The starting design is an antibody Fv set against a largely helical DUF7696 family protein from Xanthomonas.

Target sequence: MTDDATEQQRRACEARHYLRQGYTDRASVTQLLARITQQLGVASATALHQEMRRQWECRAQWQQEQTR

Starting design: VH: EVQLVESGPALVKPTQTLTLTCSFSGFSLSDSDFDVSWIRQPPGKALEWLALIQSALGSDYITYSSSLKTRLTISKDTSKSQVVLTMTNMDPVDTATYYCARRDSLDLESPGAYDLWGRGTLVTVSS VL: QPVLTQPPSASGTPGQRVTISCSGSSSNIGPFLVSWYQQVPGTAPKLLIYGNNQRPSGVPDRFSGSKSATSASLAISGLQSEDEADYYCAARGGSSSPSYVFGGGTKLTVL

Co-folded model of the target and the binder:
């Protein structure tokens, strides 16, 4: 990635995508993170996990914007 | 039974370094599915969050209270099922009961809050 | 650092409804979830409410939580003598860090 703002935007959008698909319980999150680890490595899976947690904690703000 | 127990010295002199250990039983830290925080409470005063260690696949992410971060170190020893807090340059104002607590890291539908606490350990800082 | 402000005390008589407020900001309570902890003197805190309004197993339904804009509220209906305790709200300290913040606490007295 060549731009930190662009990478952060991508991480936020990716996290919301998985959360909207229902990756919120232990089993589904574990399965997702295992797949991302396999495909992109542990660092990528960890970054996704942390962003999913952050986006989940503030979901009221972006779930109301789903009409976009 | 799932338990957390804090241990460390009851008395510390000013300027000394405090080391506190949080010991876990009934669950495994090697699974990296719980976050652990340290929280303190001076006698008769409010709870104060100190530090967090988040376990993730293959790495730990650490966050400190911004006002205390130069004095704090938190680490995890999965082989001993322990989390350790070190606090440097202790002062009488640091006299408090120190708690460790956990929260779920993988189940986002879980409380996301500290649902299991140790009994606490009182640390007195006095000359 | 973010401050969560609670009244230092509250009181009620058995059977009454009492509310305890927690005032924060647009950077902590606004976007993030609020938890409440009960602490009986001499004991460790106990999780009472999470996710703004959810009760853990074993917490009576007379405890309820709510959140608006930048503040949160804990309500206790049917007040009982064993509800006499300190109550703390807590939330994430900011959007960029998973730091945690407790309110100053409210001592509830049952008259």
């Amino acid at each position: 990635m060549t731009d930190d703002a662009t990478e952060q935007q991508r991480r936020a959008c990716e996290a919301r995508h998985y959360l909207r698909q229902g990756y919120t319980d232990r089993a589904s999150v574990t399965q997702l993170l295992a797949r991302i680890t396999q495909q992109l490595g542990v660092a990528s899976a960890t970054a996704l996990h942390q962003e999913m947690r952050r986006q989940w904690e503030c979901r009221a703000q972006w779930q109301q914007e789903q009409t976009r | 039974e799932v338990q957390l127990v804090e241990s460390g010295p009851a008395l510390v002199k000013p300027t000394q370094t405090l080391t506190l250990t949080c010991s876990f039983s009934g669950f495994s830290l090697s699974d990296s599915d719980f976050d652990v925080s340290w929280i303190r409470q001076p006698p008769g005063k409010a709870l104060e969050w100190l530090a967090l260690i988040q376990s993730a696949l293959g790495s730990d992410y650490i966050t400190y209270s911004s006002s205390l971060k130069t004095r704090l170190t938190i680490s995890k020893d999965t082989s001993k099922s322990q989390v350790v807090l070190t606090m440097t340059n202790m002062d009488p104002v640091d006299t408090a009961t120190y708690y460790c607590a956990r929260r779920d890291s993988l189940d986002l539908e879980s409380p996301g809050a500290y649902d299991l606490w140790g009994r606490g350990t009182l640390v007195t800082v006095s000359s | 650092q973010p401050v969560l402000t609670q009244p230092p005390s509250a009181s009620g008589t058995p059977g009454q409804r009492v509310t305890i407020s927690c005032s924060g900001s647009s950077s902590n309570i606004g976007p993030f979830l609020v938890s409440w902890y009960q602490q009986v003197p001499g004991t460790a805190p106990k999780l009472l409410i999470y996710g703004n309004n959810q009760r853990p197993s074993g917490v009576p339904d007379r405890f309820s939580g709510s959140k608006s804009a930048t503040s949160a509220s804990l309500a206790i209906s049917g007040l009982q003598s064993e509800d006499e305790a300190d109550y703390y709200c807590a939330a994430r300290g900011g959007s960029s860090s998973p730091s945690y913040v407790f309110g100053g606490g409210t001592k509830l007295t049952v008259l």

All structures and binding changes here are computational predictions rather than observations. Numbering is sequential along each chain, not by an antibody scheme.

Heavy-chain Leu108, in CDR-H3, rests against target Thr24, Val29, Arg53 and Trp56, while its neighbor Glu109 hydrogen-bonds to target Thr24. Heavy-chain Asp33 and Asp104 form salt bridges with target Arg26, heavy-chain Asp35 with target Arg53, and light-chain Arg92 with target Glu57. This design is the first baseline, and each new design is built on, and compared with, the current baseline.

## Design 1

Heavy-chain Phe34Met + Asp104Glu + Leu108Trp is expected to hurt binding. The tryptophan spreads onto target Asp25, His49 and Met52, but the backbone hydrogen bond to target Thr24 disappears. The longer Glu104 loses the salt bridge to target Arg26, and position 34 stays off the interface. Broader packing may not repay the lost polar bonds.

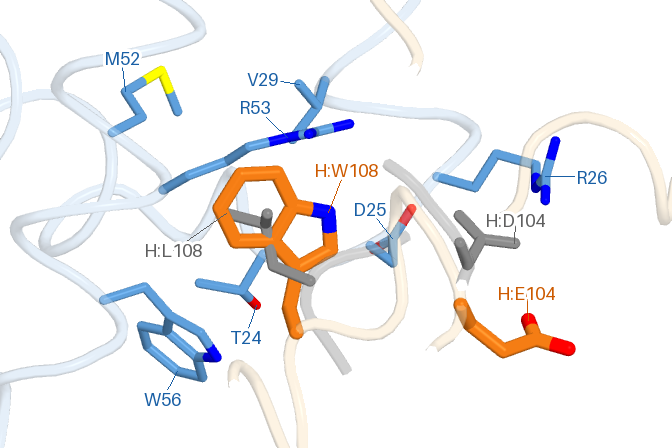
Heavy-chain Leu108Trp and Asp104Glu near target Thr24, Arg26 and Trp56, with old side chains gray, new ones orange and target residues blue. Here and below, any dashes link polar atoms that lie close in one sampled model; the description keeps to bonds found in a majority of the models.

## Design 2

Combining heavy-chain Asp107Trp with light-chain Pro31Val + Phe32His is also expected to hurt. Position 107 moves from target Arg26 to Asp25, taking a negative charge away from the arginine. The histidine gives up the phenylalanine's packing on target Glu57 and Cys58, and Val31 only grazes the target.

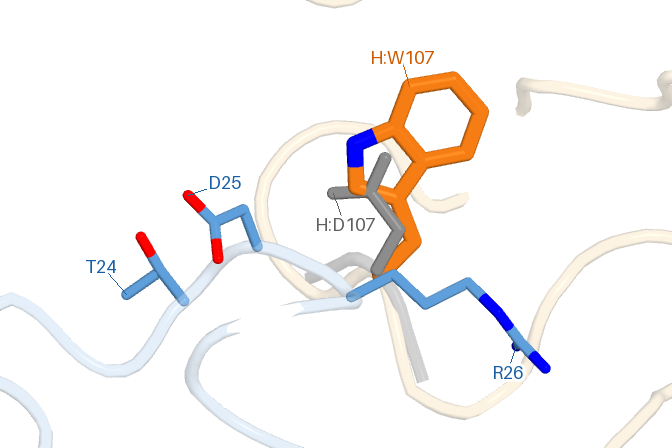
Heavy-chain Asp107Trp with target Thr24, Asp25 and Arg26.

## Design 3

Heavy-chain Ala56Leu + Leu108Phe with light-chain Leu33Asp is expected to help, and becomes the baseline. Phe108 reaches target Leu19 and Met52 while keeping its backbone hydrogen bonds to target Thr24 and Trp56, suggesting a good fit in this hydrophobic pocket. Leu56 adds packing on target Thr46 and His49. Light-chain Asp33 gains a salt bridge to target Arg59 and a backbone bond to target Glu57. Any of these may contribute, and the gain comes despite heavy-chain Asp35 losing its salt bridge.

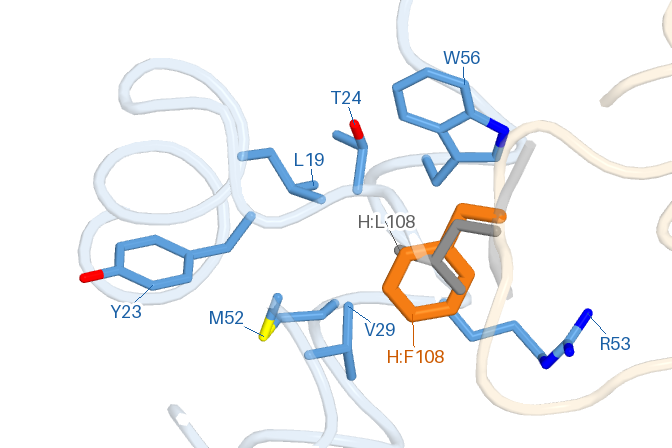
Heavy-chain Leu108Phe among target Leu19, Thr24, Val29, Met52 and Trp56.

## Design 4

Heavy-chain Asp35Gly + Arg103Phe + Phe108Thr is expected to hurt greatly. The small, polar threonine hydrogen-bonds to target Thr24 but abandons target Leu19, Val29, Met52 and Arg53, and the binder shifts. Phe103 removes a positive charge near target Arg53, yet neither it nor Gly35 makes steady contact. The vacated pocket is a likely cause.

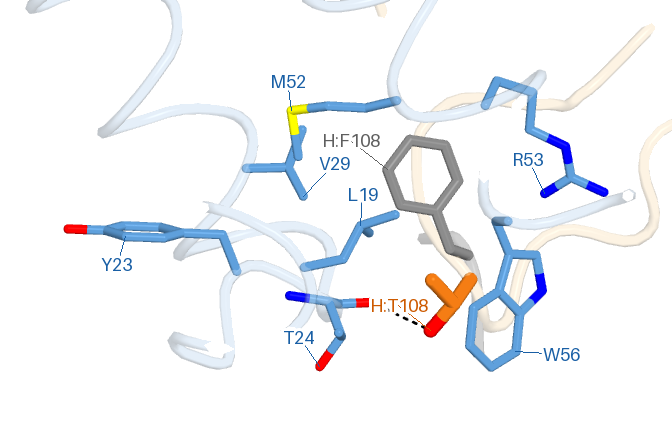
Heavy-chain Phe108Thr among target Leu19, Thr24, Val29, Met52 and Trp56.

## Design 5

The mutations heavy-chain Leu56Phe + Glu109Gly and light-chain Asn52Asp are together expected to hurt. Phe56 extends its packing to target Leu33 and Ala45, and light-chain position 52 remains out of contact. Gly109 keeps the backbone bond to target Thr24 but has no side chain to bond or pack with, which may explain the loss.

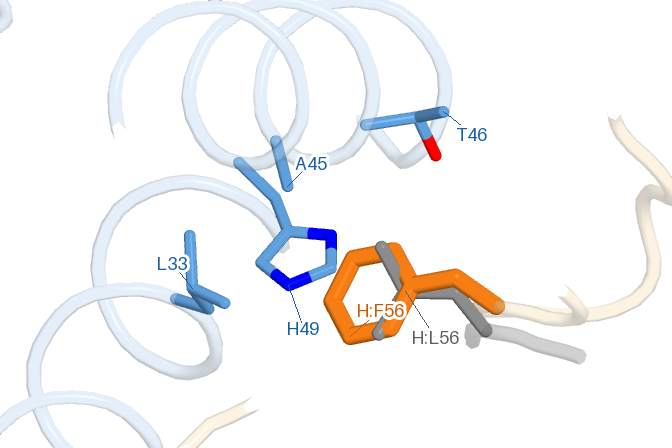
Heavy-chain Leu56Phe with target Leu33, Ala45, Thr46 and His49.

## Design 6

Heavy-chain Phe34Tyr + Ser105Ile is expected to help, so both mutations enter the baseline. Serine offered backbone bonds to target His49 and Arg53. Isoleucine keeps the first and packs against both residues, plausibly because a histidine ring and an arginine stem can accept a hydrocarbon neighbor. Heavy-chain Asp35 regains its salt bridge to target Arg53. Tyr34 makes no steady contact, though an indirect effect is possible.

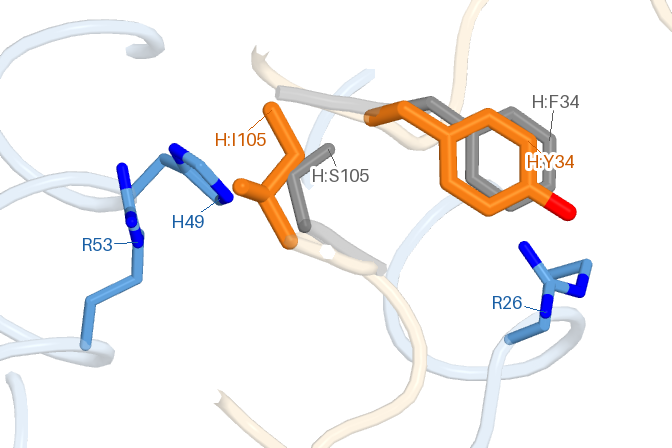
Heavy-chain Ser105Ile and Phe34Tyr with target Arg26, His49 and Arg53.

## Design 7

With heavy-chain Asp35Gly + Asp107Pro and light-chain Gly30Gln, the change is expected to hurt. Pro107 packs on target Asp25 and Arg26 and gains a backbone bond to target Arg53, but Gly35 forfeits the salt bridge to Arg53. Gln30 has no steady partner. Removing two acids beside the target's arginines may be the cost.

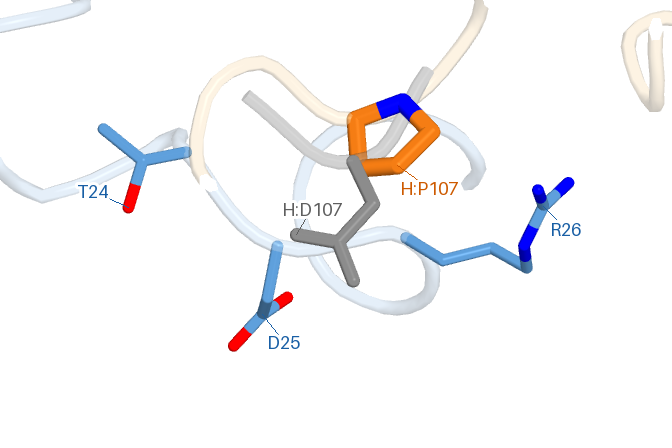
Heavy-chain Asp107Pro with target Thr24, Asp25 and Arg26.

## Design 8

Heavy-chain Asp35Glu + Asp107Asn + Glu109Pro is expected to hurt severely. No reliable binding pose emerges, so new contacts cannot be read. The original residues engaged target Arg53, Arg26 and Thr24, respectively. Proline lacks glutamate's hydrogen-bonding side chain and might also distort the loop.

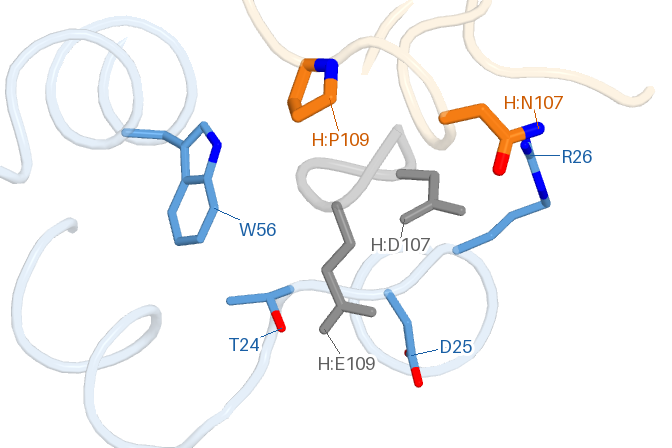
Heavy-chain Glu109Pro and Asp107Asn, overlaid on the baseline pose, near target Thr24, Asp25, Arg26 and Trp56.

## Design 9

Heavy-chain Asp107Asn + Phe108Glu with light-chain Pro98Gly is likewise expected to hurt greatly, and its placement is uncertain. Glu108 would put a charge where the ring met target Leu19, Val29 and Met52, probably a poor exchange. Asn107 removes an acid beside target Arg26, while the replaced proline only brushed the target.

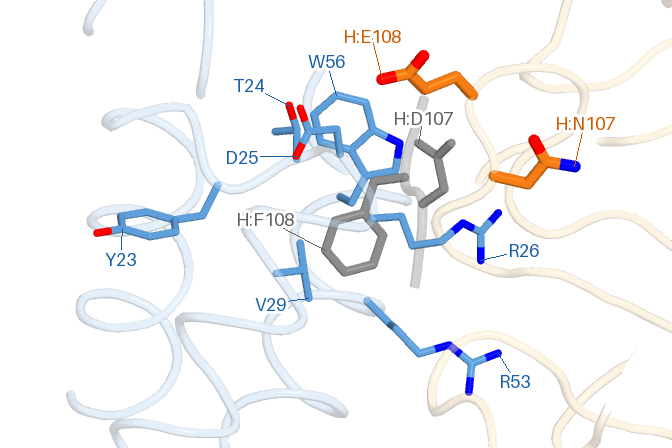
Heavy-chain Phe108Glu and Asp107Asn, overlaid on the baseline pose, near target Thr24, Arg26, Val29 and Trp56.

## Design 10

Heavy-chain Asp35Asn with light-chain Gln54Ser + Pro98Phe is expected to make little difference, and the baseline stands. Phe98 packs on target Gln50 and Arg53, which proline barely reached, and Ser54 stays clear of the interface. Asn35 loses the salt bridge to target Arg53, and heavy-chain Asp33 loses its bridge to target Arg26, although heavy-chain Arg103 gains one to target Glu57. Gains and losses may cancel.

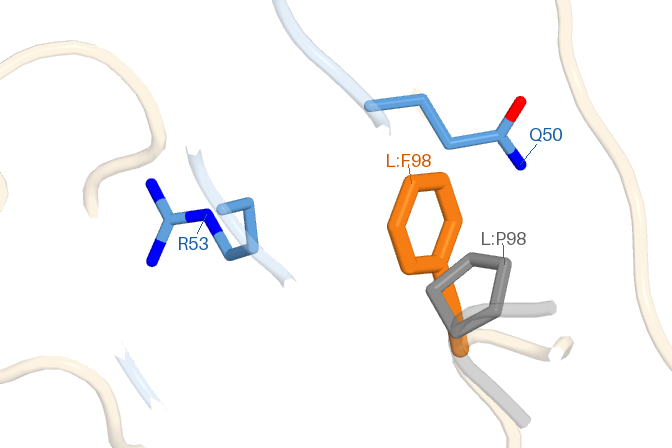
Light-chain Pro98Phe with target Gln50 and Arg53.

## Design 11

Together, heavy-chain Asp104Tyr + Phe108Leu and light-chain Asp33Lys are expected to hurt badly. The model finds no dependable pose. Tyrosine cannot form the salt bridge to target Arg26, and lysine would bring a like charge toward target Arg59. Leucine supported a pose in the starting design, so the charge changes are plausible culprits.

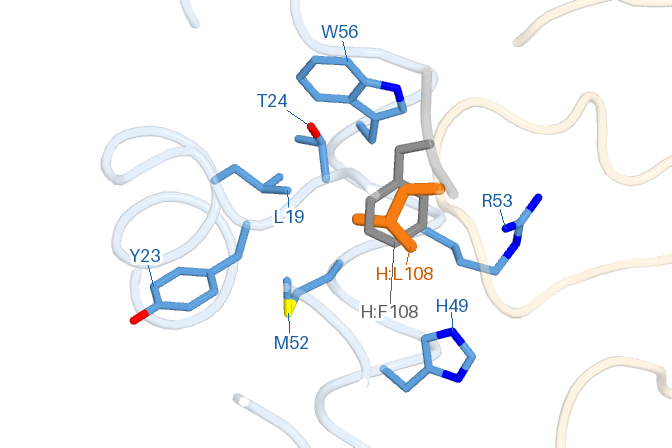
Heavy-chain Phe108Leu among target Leu19, Thr24, Met52, Arg53 and Trp56.

## Design 12

Heavy-chain Ser32Gly with light-chain Pro31Ser + Pro98Phe is expected to help, and all three mutations are carried forward. Phe98 now lies against target Arg53 and Arg54, whose flat, charged ends can suit an aromatic ring. Gly32 and Ser31 make only glancing contacts, while heavy-chain Leu106 gains packing on target Val29 and His49. Unlike in design 10, heavy-chain Asp33 and Asp35 keep their salt bridges, which may let the ring's benefit show.

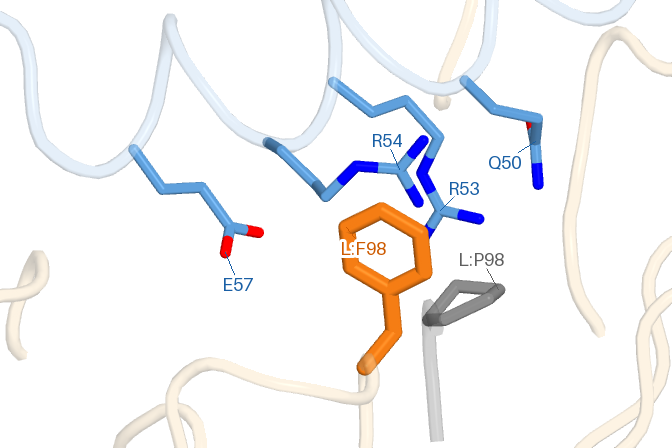
Light-chain Pro98Phe with target Gln50, Arg53, Arg54 and Glu57.

## Design 13

Heavy-chain Gln54Asp + Asp107Glu with light-chain Phe98Trp is expected to hurt greatly. Asp54 turns a hydrogen bond with target Arg53 into a salt bridge, and Trp98 keeps the phenylalanine's partners. However, Glu107 leaves target Arg26 while staying against the acidic target Asp25, and heavy-chain Glu109 loses its backbone bond to target Thr24. These changes hardly account for so large a decline.

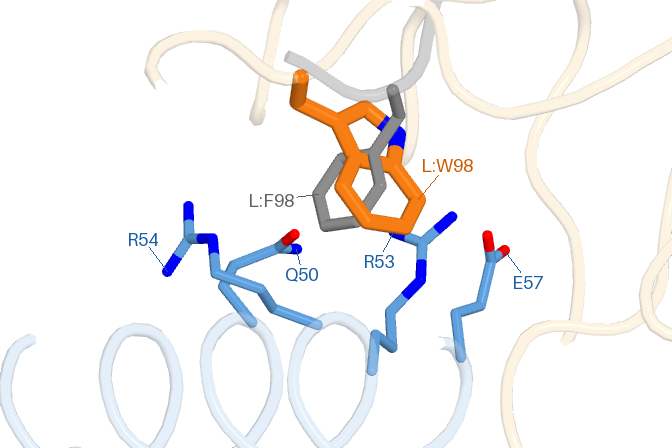
Light-chain Phe98Trp with target Gln50, Arg53, Arg54 and Glu57.

## Design 14

Heavy-chain Asp33Glu + Ile105Tyr + Glu109Asn is expected to hurt. Tyr105 packs and forms backbone bonds with both target His49 and Arg53, but Glu33 loses the salt bridge to target Arg26. Asn109 sheds the like charge near target Asp25 along with the hydrogen bonds to target Thr24. The lost polar contacts probably outweigh the gains.

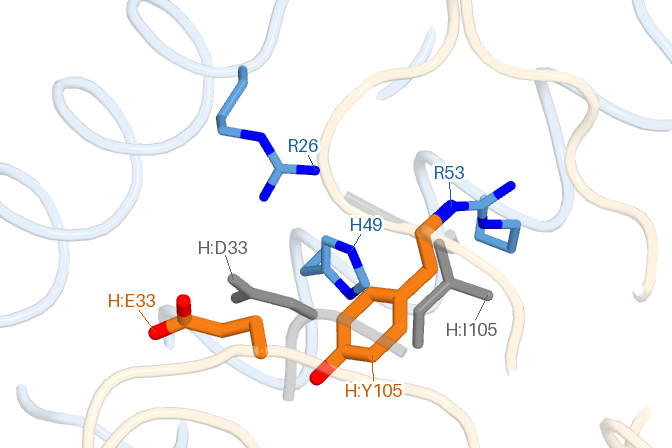
Heavy-chain Ile105Tyr and Asp33Glu with target Arg26, His49 and Arg53.

## Design 15

Introducing heavy-chain Gln54Asp + Ser59Glu + Phe108Ile is expected to hurt. Glu59 picks up contact with target Val42, but Asp54 loses the glutamine's hydrogen bonds to target Gln50 and Arg53. Ile108 no longer reaches target Leu19 or Val29 and drops the backbone bond to target Trp56, suggesting that it underfills the pocket.

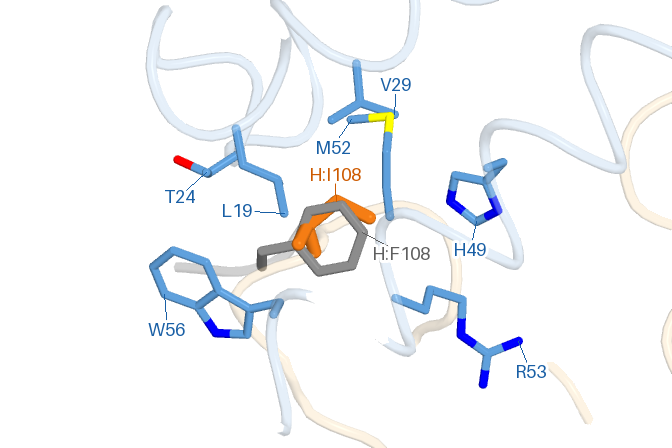
Heavy-chain Phe108Ile among target Leu19, Thr24, Val29, Met52 and Trp56.

## Design 16

Heavy-chain Asp104Glu + Phe108Val with light-chain Arg92Ala is expected to hurt severely, and yields no trustworthy pose. Alanine removes the salt bridge to target Glu57, and valine offers much less bulk than the ring. Glu104 already failed to hold target Arg26 in design 1. Each could contribute.

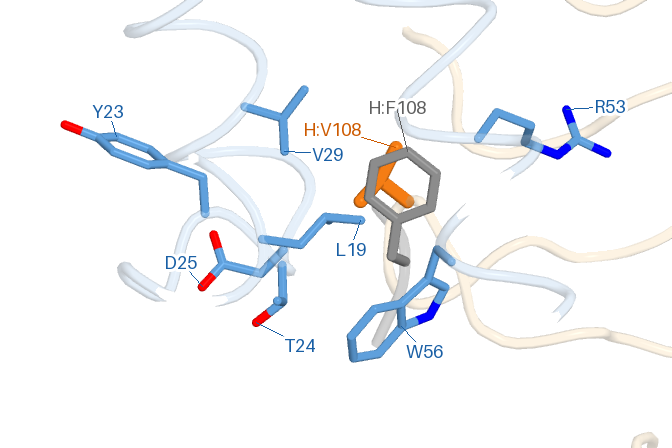
Heavy-chain Phe108Val among target Leu19, Thr24, Val29, Arg53 and Trp56.

## The final design

Design 12 is the best overall, with a confidently modelled interface and predicted binding far better than at the start. It carries heavy-chain Ser32Gly + Phe34Tyr + Ala56Leu + Ser105Ile + Leu108Phe and light-chain Pro31Ser + Leu33Asp + Pro98Phe.

Final design: VH: EVQLVESGPALVKPTQTLTLTCSFSGFSLSDGDYDVSWIRQPPGKALEWLALIQSLLGSDYITYSSSLKTRLTISKDTSKSQVVLTMTNMDPVDTATYYCARRDILDFESPGAYDLWGRGTLVTVSS VL: QPVLTQPPSASGTPGQRVTISCSGSSSNIGSFDVSWYQQVPGTAPKLLIYGNNQRPSGVPDRFSGSKSATSASLAISGLQSEDEADYYCAARGGSSSFSYVFGGGTKLTVL

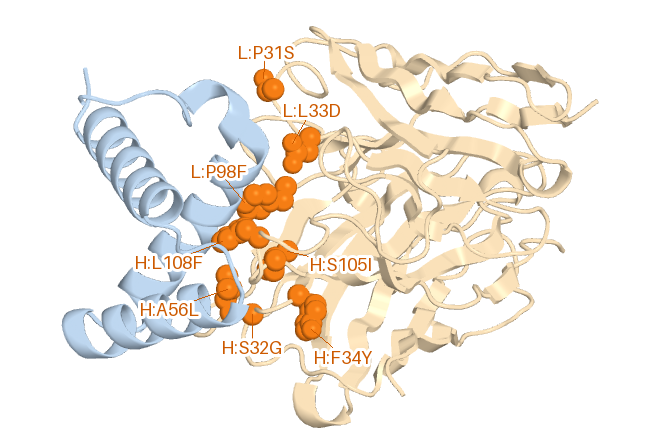
The final complex, with the target pale blue, the binder pale orange and side chains that differ from the start as orange spheres.

## What the target wants

Because the mutations came in groups, preferences at single positions are inferences. The predictions favor phenylalanine at heavy-chain 108, filling the pocket of target Leu19, Val29, Met52 and Trp56, with heavy-chain Glu109 holding target Thr24. Around it they favor hydrophobic packing: heavy-chain Leu56 on target Thr46, heavy-chain Ile105 on target Arg53, and light-chain Phe98 on target Arg53 and Arg54.

They also favor matched charges: aspartates at heavy-chain 33, 104 and 107 beside target Arg26, heavy-chain Asp35 for target Arg53, light-chain Asp33 for target Arg59, and light-chain Arg92 for target Glu57.

The predictions argue against smaller, polar or oversized residues at heavy-chain 108, against lengthening the heavy-chain aspartates to glutamate, and against trading established hydrogen bonds and salt bridges for extra bulk.